Client: The target is a DUF1918 domain-containing protein from Rhodospirillales.

Target sequence: MQPHGFSVGQVVEVHPGKHEGHVPGGIYTVERLLPNEGTDREYRVRNQKDGHERVVRESQLRRGASPVTP

Starting minibinder: MSAREAVRELRRAIQALLRTLSPEAREHFEVALDLYRKAVRRRDRYGFINAVHYFDRIRSRYGPSDKTLRRVKRALQAIANA

Co-folded model of the target and the binder:
């Protein structure tokens, strides 16, 4: 079992994936690390723009904002 | 059955289901339920779908009993019909 790569309170970017349909891309805050027995860790996250919460997998996440943001 | 009675039965069915789960499975299920409730309150259709898919993964992975799951499903249907 691998540890979670992101921590509670961390700002992450969600990239919509075909695995989880209907998770809007954007900037989220990690609210809770979820138990995981597989290779793809799961998180409860909150969208910063609208406050909606979702479960996402670690493979859908990247660290915060890109350095190329204009 | 009235809407209030259906909601009380749903609560009881959920508690019975939670008692059959390992602590890890229970944590997942409690998260799924909270996401469901928030999605309904906020009218977040995609959040509701996300919660349903998450619940299906938990059910496959941890296997709550069919009896307790059917009880929850019956209560949800009763709410929809009230």
């Amino acid at each position: 079992m691998q540890p979670h790569g992101f921590s509670v309170g961390q700002v992450v970017e969600v990239h919509p994936g075909k695995h989880e349909g209907h998770v809007p891309g954007g900037i989220y805050t990690v609210e809770r690390l979820l138990p995981n027995e597989g290779t793809d860790r799961e998180y409860r996250v909150r969208n910063q723009k609208d406050g909606h919460e979702r479960v996402v997998r670690e493979s859908q996440l990247r660290r915060g904002a890109s350095p190329v943001t204009p | 059955m009235s809407a209030r009675e259906a909601v009380r039965e749903l609560r009881r069915a959920i508690q019975a289901l939670l008692r059959t789960l390992s602590p890890e499975a229970r944590e997942h299920f409690e998260v799924a339920l909270d996401l469901y409730r928030k999605a309904v309150r906020r009218r977040d259709r995609y959040g509701f779908i996300n919660a349903v898919h998450y619940f299906d993964r938990i059910r496959s992975r941890y296997g709550p009993s069919d009896k307790t799951l059917r009880r929850v499903k019956r209560a949800l249907q009763a709410i929809a019909n009230a």

Consultant: All structures and binding effects here are computed predictions that no experiment has tested.

Client: The first round makes E24D, H28N and R42Y. What happens?

Consultant: In the binder's second helix, Glu24 lies against target Pro35 and Glu37, His28 touches target Leu34 and hydrogen-bonds to the Pro35 backbone, and Arg42 contacts target Gly51 and His52, near Arg46. The substitutions are predicted to improve binding, so this design becomes the reference, the best so far. Asp24 still touches Pro35, Asn28 keeps the hydrogen bond, and Tyr42 only grazes His52. Less repulsion near Glu37 and Arg46 may help, though no substitution is tested alone.

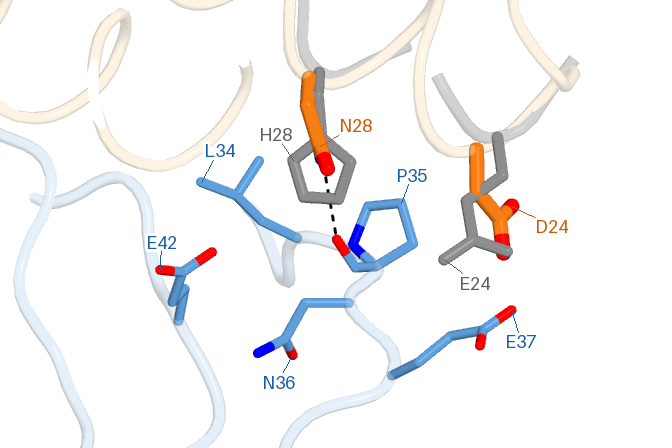
H28N and E24D near target Leu34, Pro35 and Glu37, with old side chains gray, new ones orange and target residues blue. The close-ups each come from a single predicted structure, whose polar contacts are dashed; a bond that most other predictions lack is treated as absent in the text.

Client: What about I49L with S60R?

Consultant: Both are in the binder's third helix, where Ile49 rests on target His22 and Ser60 has no lasting contact. Computed binding is essentially unchanged, and the reference stays. Leu49 also meets His22, while Arg60 finds no steady partner. The histidine seems to accept either hydrophobic shape.

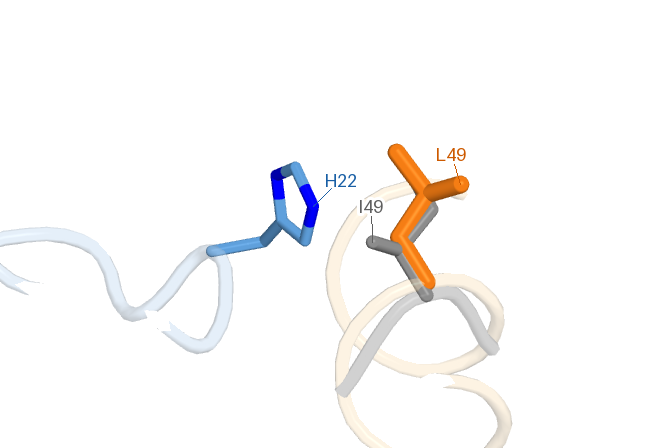
I49L beside target His22.

Client: And E27K, D44K and Y62R?

Consultant: Binder Glu27 forms a salt bridge with target Arg32, and Asp44, in a binder loop, forms one with target Arg54. Binder Tyr62 brushes target Pro35 and Asn36. This variant is expected to be a much weaker binder and is dropped. It has no reliable placement, so its contacts are unknown, but lysines facing those arginines would plausibly turn attraction into repulsion.

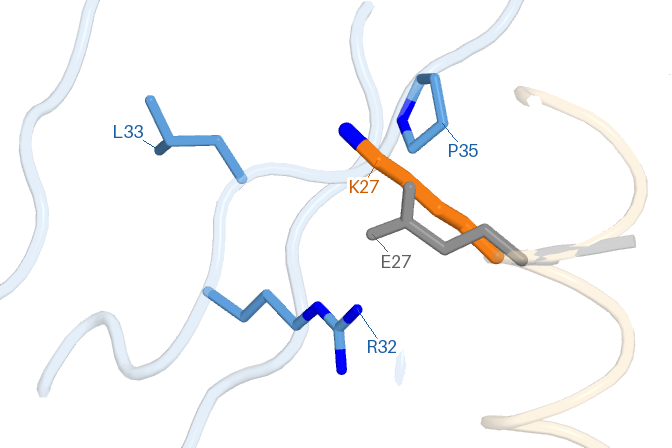
E27K overlaid on the reference pose, near target Arg32 and Pro35.

Client: How do E27L, Y46S and N50V fare?

Consultant: Binder Glu27 pairs with target Arg32. In the third helix, Tyr46 covers target His22 and Pro24, while Asn50 touches target Arg54 and hydrogen-bonds to the Val55 backbone. Computed binding goes down sharply, leaving the reference in place. No dependable complex emerges. Leucine and valine cannot make polar side-chain bonds, and serine offers little packing surface, so any of them could contribute.

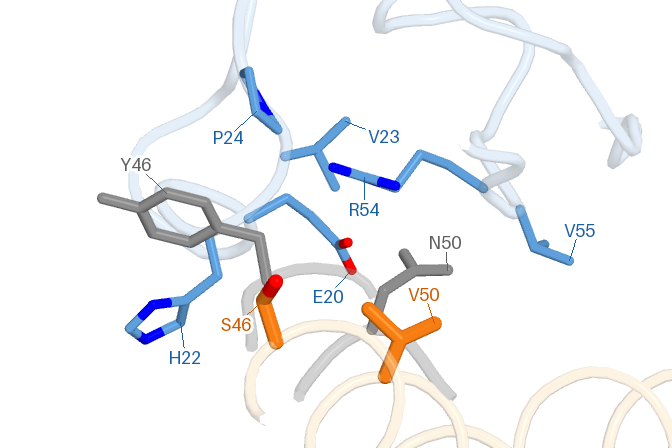
N50V and Y46S overlaid on the reference pose, near target His22, Pro24, Arg54 and Val55.

Client: What do E27H, D34E and I49V do?

Consultant: Binder Glu27 and Asp34 pair with target Arg32 and Arg44, respectively, and binder Ile49 meets target His22. The set is predicted to destabilize the complex greatly and is discarded. The new geometry is uncertain. A mostly neutral histidine probably replaces the acid poorly, though the longer Glu34 or smaller Val49 may also fit badly.

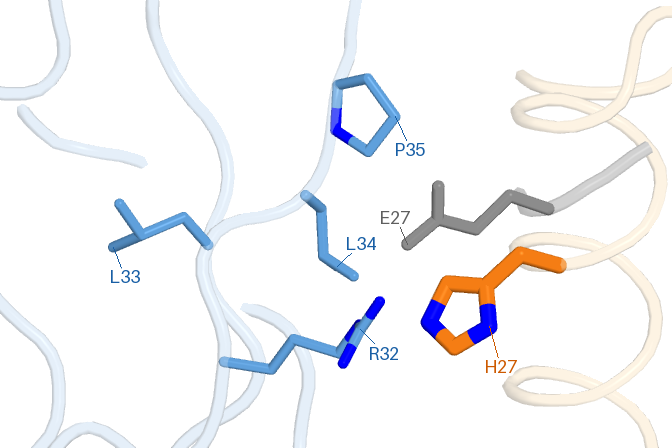
E27H near target Arg32 and Pro35.

Client: Next come R11Q, E27A and N50D.

Consultant: Arg11, in the binder's first helix, has no steady partner, whereas Glu27 holds target Arg32 and Asn50 bonds to the target's Val55 backbone. These substitutions are predicted to impair binding severely, and none is kept. Without a trustworthy pose, I can only infer that losing the salt bridge or the amide is costly. Every Glu27 replacement so far fares poorly, but always alongside other changes.

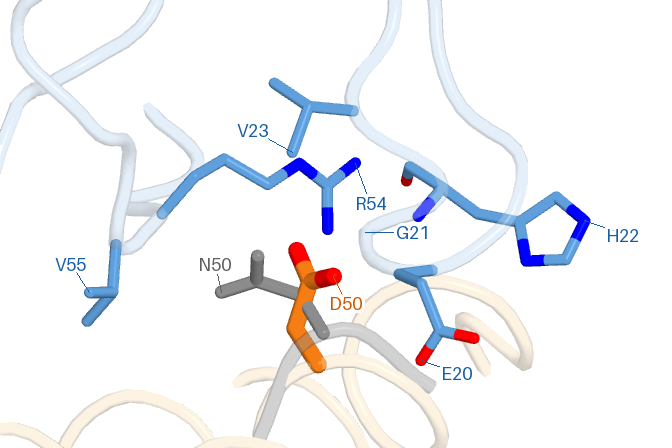
N50D near target Glu20, His22, Arg54 and Val55.

Client: What follows from L18V, Y46L and R59K?

Consultant: Of these binder residues, only Tyr46 steadily touches the target, at His22 and Pro24. Computed binding goes up, and all three substitutions enter the reference. Leu46 keeps the same partners, while Val18 and Lys59 stay out of the interface. Binder Asp44 gains a hydrogen bond to target His52, and binder Asn50 gains one to His22. The smaller leucine may let its neighbors settle closer, although its effect is not isolated.

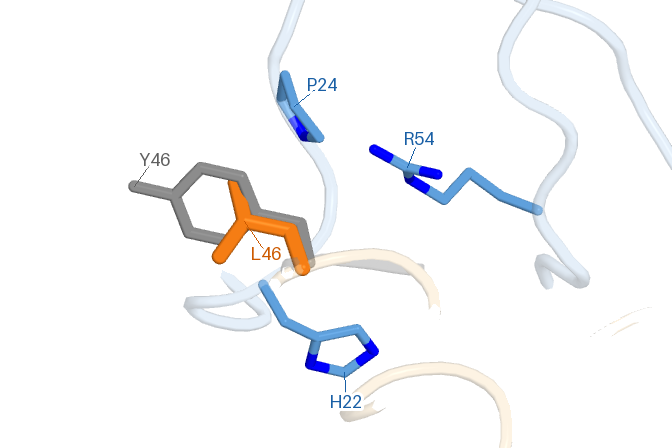
Y46L beside target His22, Pro24 and Arg54.

Client: How about V31E, N50D and K59Y?

Consultant: Binder Val31 sits against target Leu34, binder Asn50 bonds to target His22 and the Val55 backbone, and binder Lys59 has no regular contact. The result is expected to be a far weaker binder, so the reference stands. Its placement is unresolved. A charge beside the hydrophobic Leu34 is probably unfavorable, and aspartate lacks the asparagine amide that can donate a hydrogen bond to a backbone carbonyl.

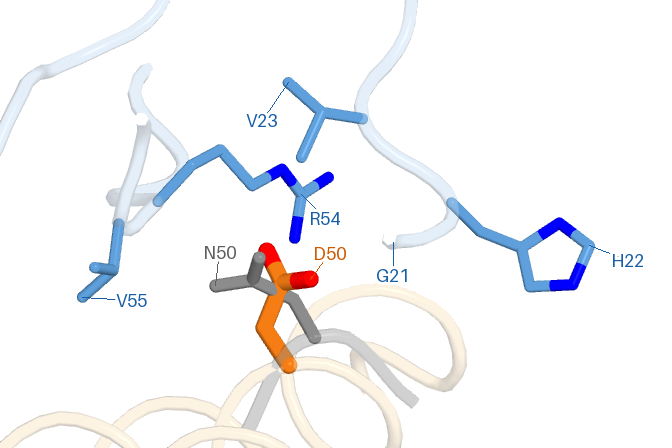
N50D among target Gly21, His22, Arg54 and Val55.

Client: What happens with K38L and I49L?

Consultant: Lys38, in the binder's second helix, forms a salt bridge with target Glu53 but also lies near the positive Arg44. Binder Ile49 touches target His22. The pair is predicted to stabilize the complex and joins the reference. Leu38 rests against Glu53, and Leu49 against His22. Binder Asn50 trades its His22 contacts for a hydrogen bond to the target's Gly21 backbone, and binder His53 now touches Gly21 too. Since I49L made little difference alongside S60R, relief of repulsion from Arg44 is a plausible explanation, but K38L is never tested alone.

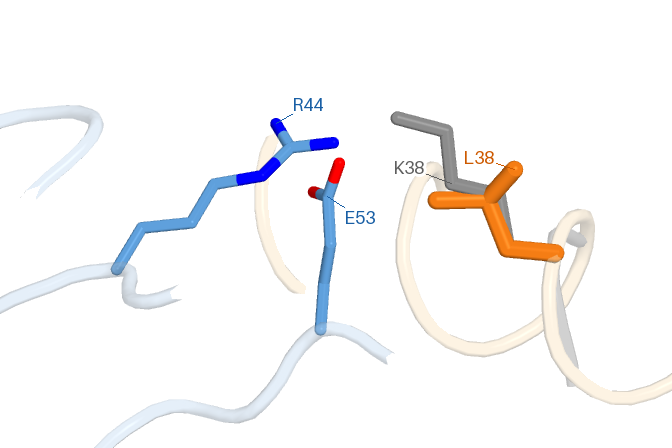
K38L beside target Arg44 and Glu53.

Client: And D24F with D34Q?

Consultant: Binder Asp24 touches target Pro35 and, in this reference, lies near the like-charged Glu37. Binder Asp34 pairs with target Arg44. Computed binding goes down steeply, and neither substitution is retained. There is no reliable arrangement to inspect. Neutral glutamine would give up the salt bridge, and phenylalanine may be too bulky beside the target loop.

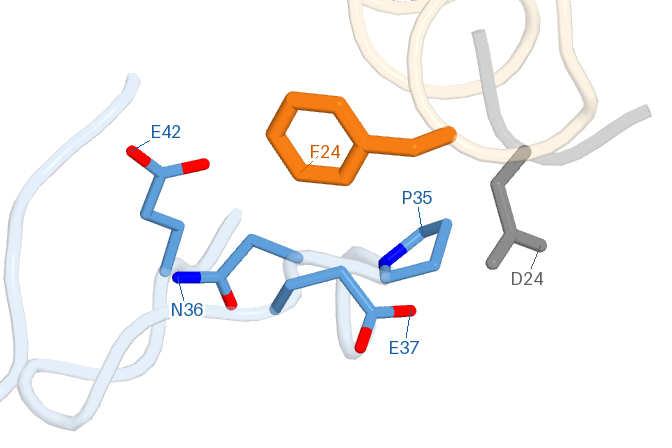
D24F overlaid on the reference pose, near target Pro35, Asn36 and Glu37.

Client: The next round has Q15E, A25G and R57S.

Consultant: Binder Gln15 and Ala25 make no lasting contact. The binder's Arg57 forms a salt bridge with target Glu42 and lies against the target's own Arg57. The combination is predicted to impair binding greatly and is set aside. Ser57 hardly reaches Glu42, and Glu15 and Gly25 remain without partners. The lost salt bridge is a likely cause, though glycine could also loosen the second helix.

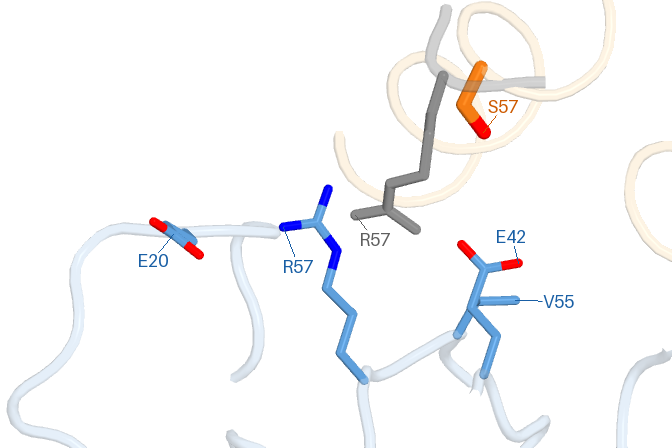
R57S near target Glu20, Glu42 and Arg57.

Client: What if R57S comes with D24A and R41K?

Consultant: Binder Arg57 again starts paired with target Glu42, binder Asp24 touches target Pro35, and binder Arg41 has no steady partner. This too is expected to be a much weaker binder, so the reference holds. Ser57 only skims target Glu42 and Arg57, while Ala24 touches Pro35 and Glu37. Binder Ser22 and Tyr62 gain contacts with target Glu37, but binder Asp34 and Leu38 lose packing against target Arg44 and Glu53. Two poor outcomes sharing R57S suggest that the long, positive side chain matters.

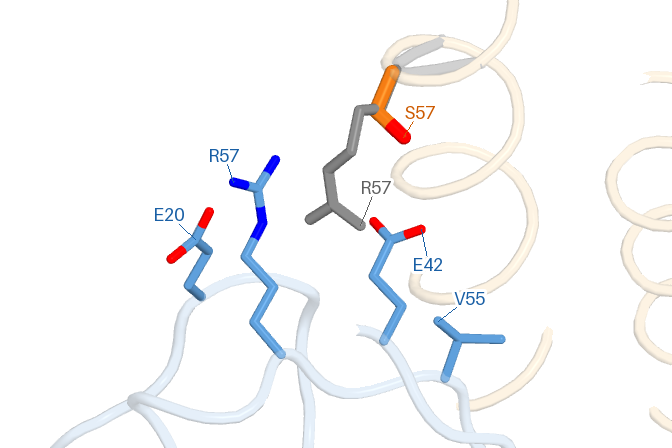
R57S with target Glu42, Val55 and Arg57.

Client: What about V31M and R57M?

Consultant: Binder Val31 contacts target Leu34, and binder Arg57 bridges to target Glu42. The methionines are predicted to destabilize the complex severely and are not adopted. Their contacts cannot be assigned with confidence. Methionine has length but no charge, which fits a need for the Glu42 salt bridge, though crowding at Leu34 could also be responsible.

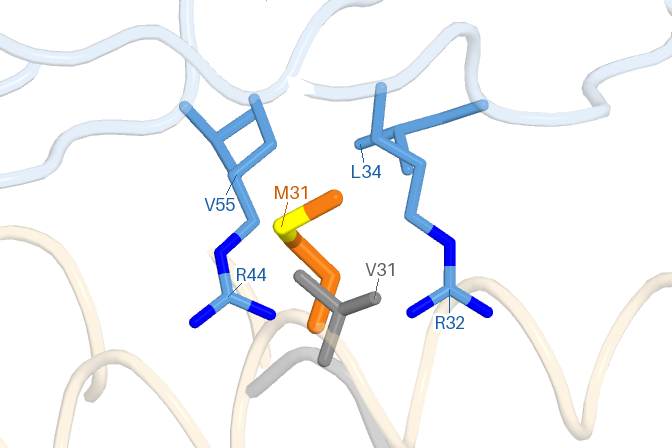
V31M overlaid on the reference pose, near target Leu34, Arg44 and Val55.

Client: How do D44Y, H53N and Y54F turn out?

Consultant: Binder Asp44 bonds to target His52 and Arg54, binder His53 lies on target Glu20 and Gly21, and binder Tyr54 touches target Val55. Computed binding goes far down, and the reference is unchanged. No clear binding mode appears. Tyrosine at position 44 would forfeit the salt bridge, but losing the histidine ring or the Tyr54 hydroxyl may matter too.

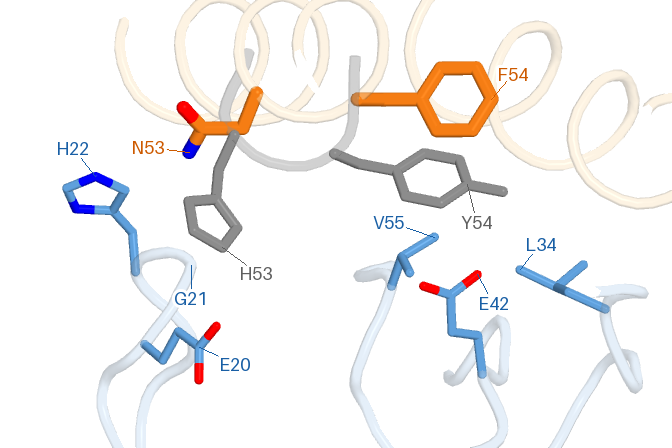
H53N and Y54F overlaid on the reference pose, near target Glu20, Gly21 and Val55.

Client: And D44E with G47I?

Consultant: Binder Asp44 engages target His52 and Arg54, and nearby Gly47 just brushes that arginine. The pair is predicted to impair binding heavily and is left out. The pose is too uncertain to show why. Because the charge is preserved, size is the suspect: glutamate may overreach, or isoleucine may crowd Arg54.

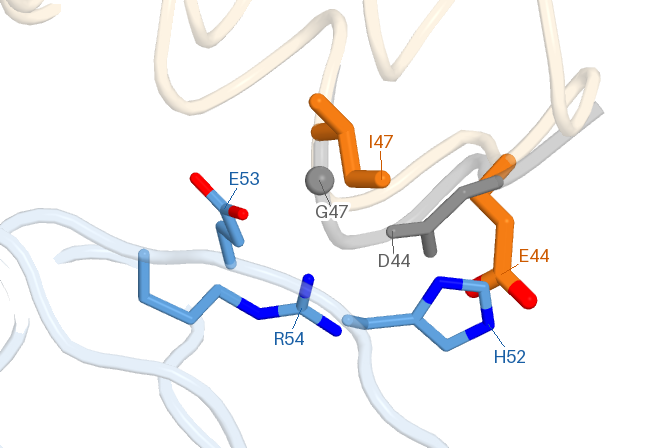
D44E and G47I overlaid on the reference pose, near target His52, Glu53 and Arg54.

Client: What do N28Q and Y54E give?

Consultant: Binder Asn28 hydrogen-bonds to the target's Pro35 backbone, and binder Tyr54 leans on target Val55. The variant is expected to be a far weaker binder and is not kept. It lacks a convincing placement. Glutamine's extra length could misalign the hydrogen bond, while glutamate would replace aromatic packing with a negative charge near target Glu42.

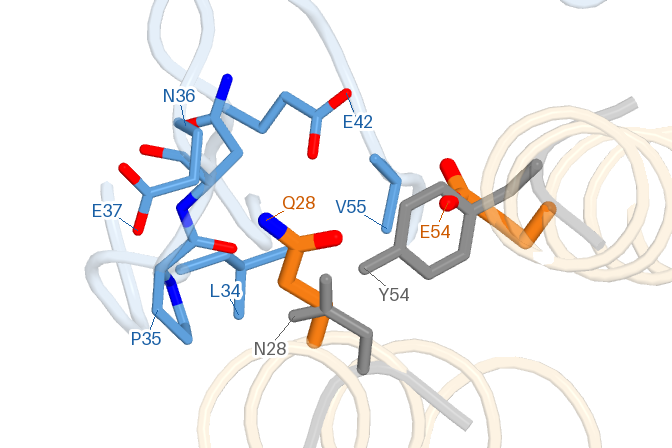
Y54E and N28Q overlaid on the reference pose, near target Pro35, Glu42 and Val55.

Client: Which design is best overall?

Consultant: The reference from round nine, carrying L18V, E24D, H28N, K38L, R42Y, Y46L, I49L and R59K. Its interface is modeled with confidence, and it is expected to be a much stronger binder than the starting design.

Final sequence: MSAREAVRELRRAIQALVRTLSPDARENFEVALDLYRLAVRYRDRLGFLNAVHYFDRIKSRYGPSDKTLRRVKRALQAIANA

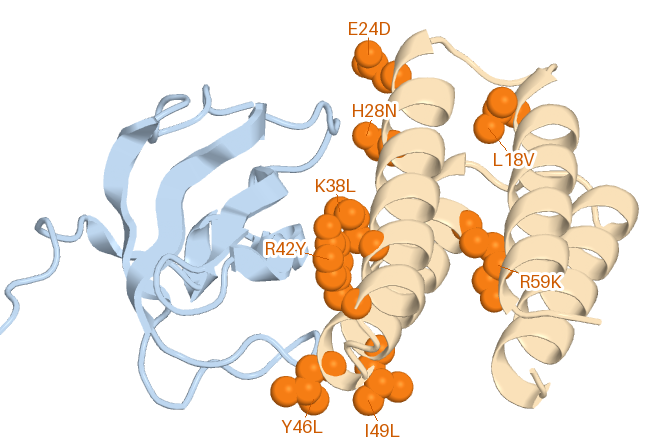
The whole final complex, with the target pale blue, the binder pale orange and side chains that differ from the start as orange spheres.

Client: So what does this target want from a binder?

Consultant: The predictions favor charges matched to the target's strands: binder Glu27, Asp34 and Asp44 facing target Arg32, Arg44 and Arg54, and binder Arg57 and Arg61 facing target Glu42. They also favor asparagines at binder positions 28 and 50, the first bonding to the target backbone at Pro35 and the second at Gly21 and Val55.

For packing, they favor binder Val31 on target Leu34, Leu35 along target Glu53 to Val55, Leu38 on target Glu53, Leu49 on target His22, His53 on target Glu20 and Gly21, and Tyr54 on target Val55. Gains accompany the removal of positive side chains near target arginines, at binder positions 38 and 42.

Because substitutions always come in groups, individual roles remain inferences. Still, the predictions argue against neutralizing or reversing the paired acids, removing the positive charge at binder position 57, putting acids at 31, 50 or 54, and adding bulk at 31, 44 or 47.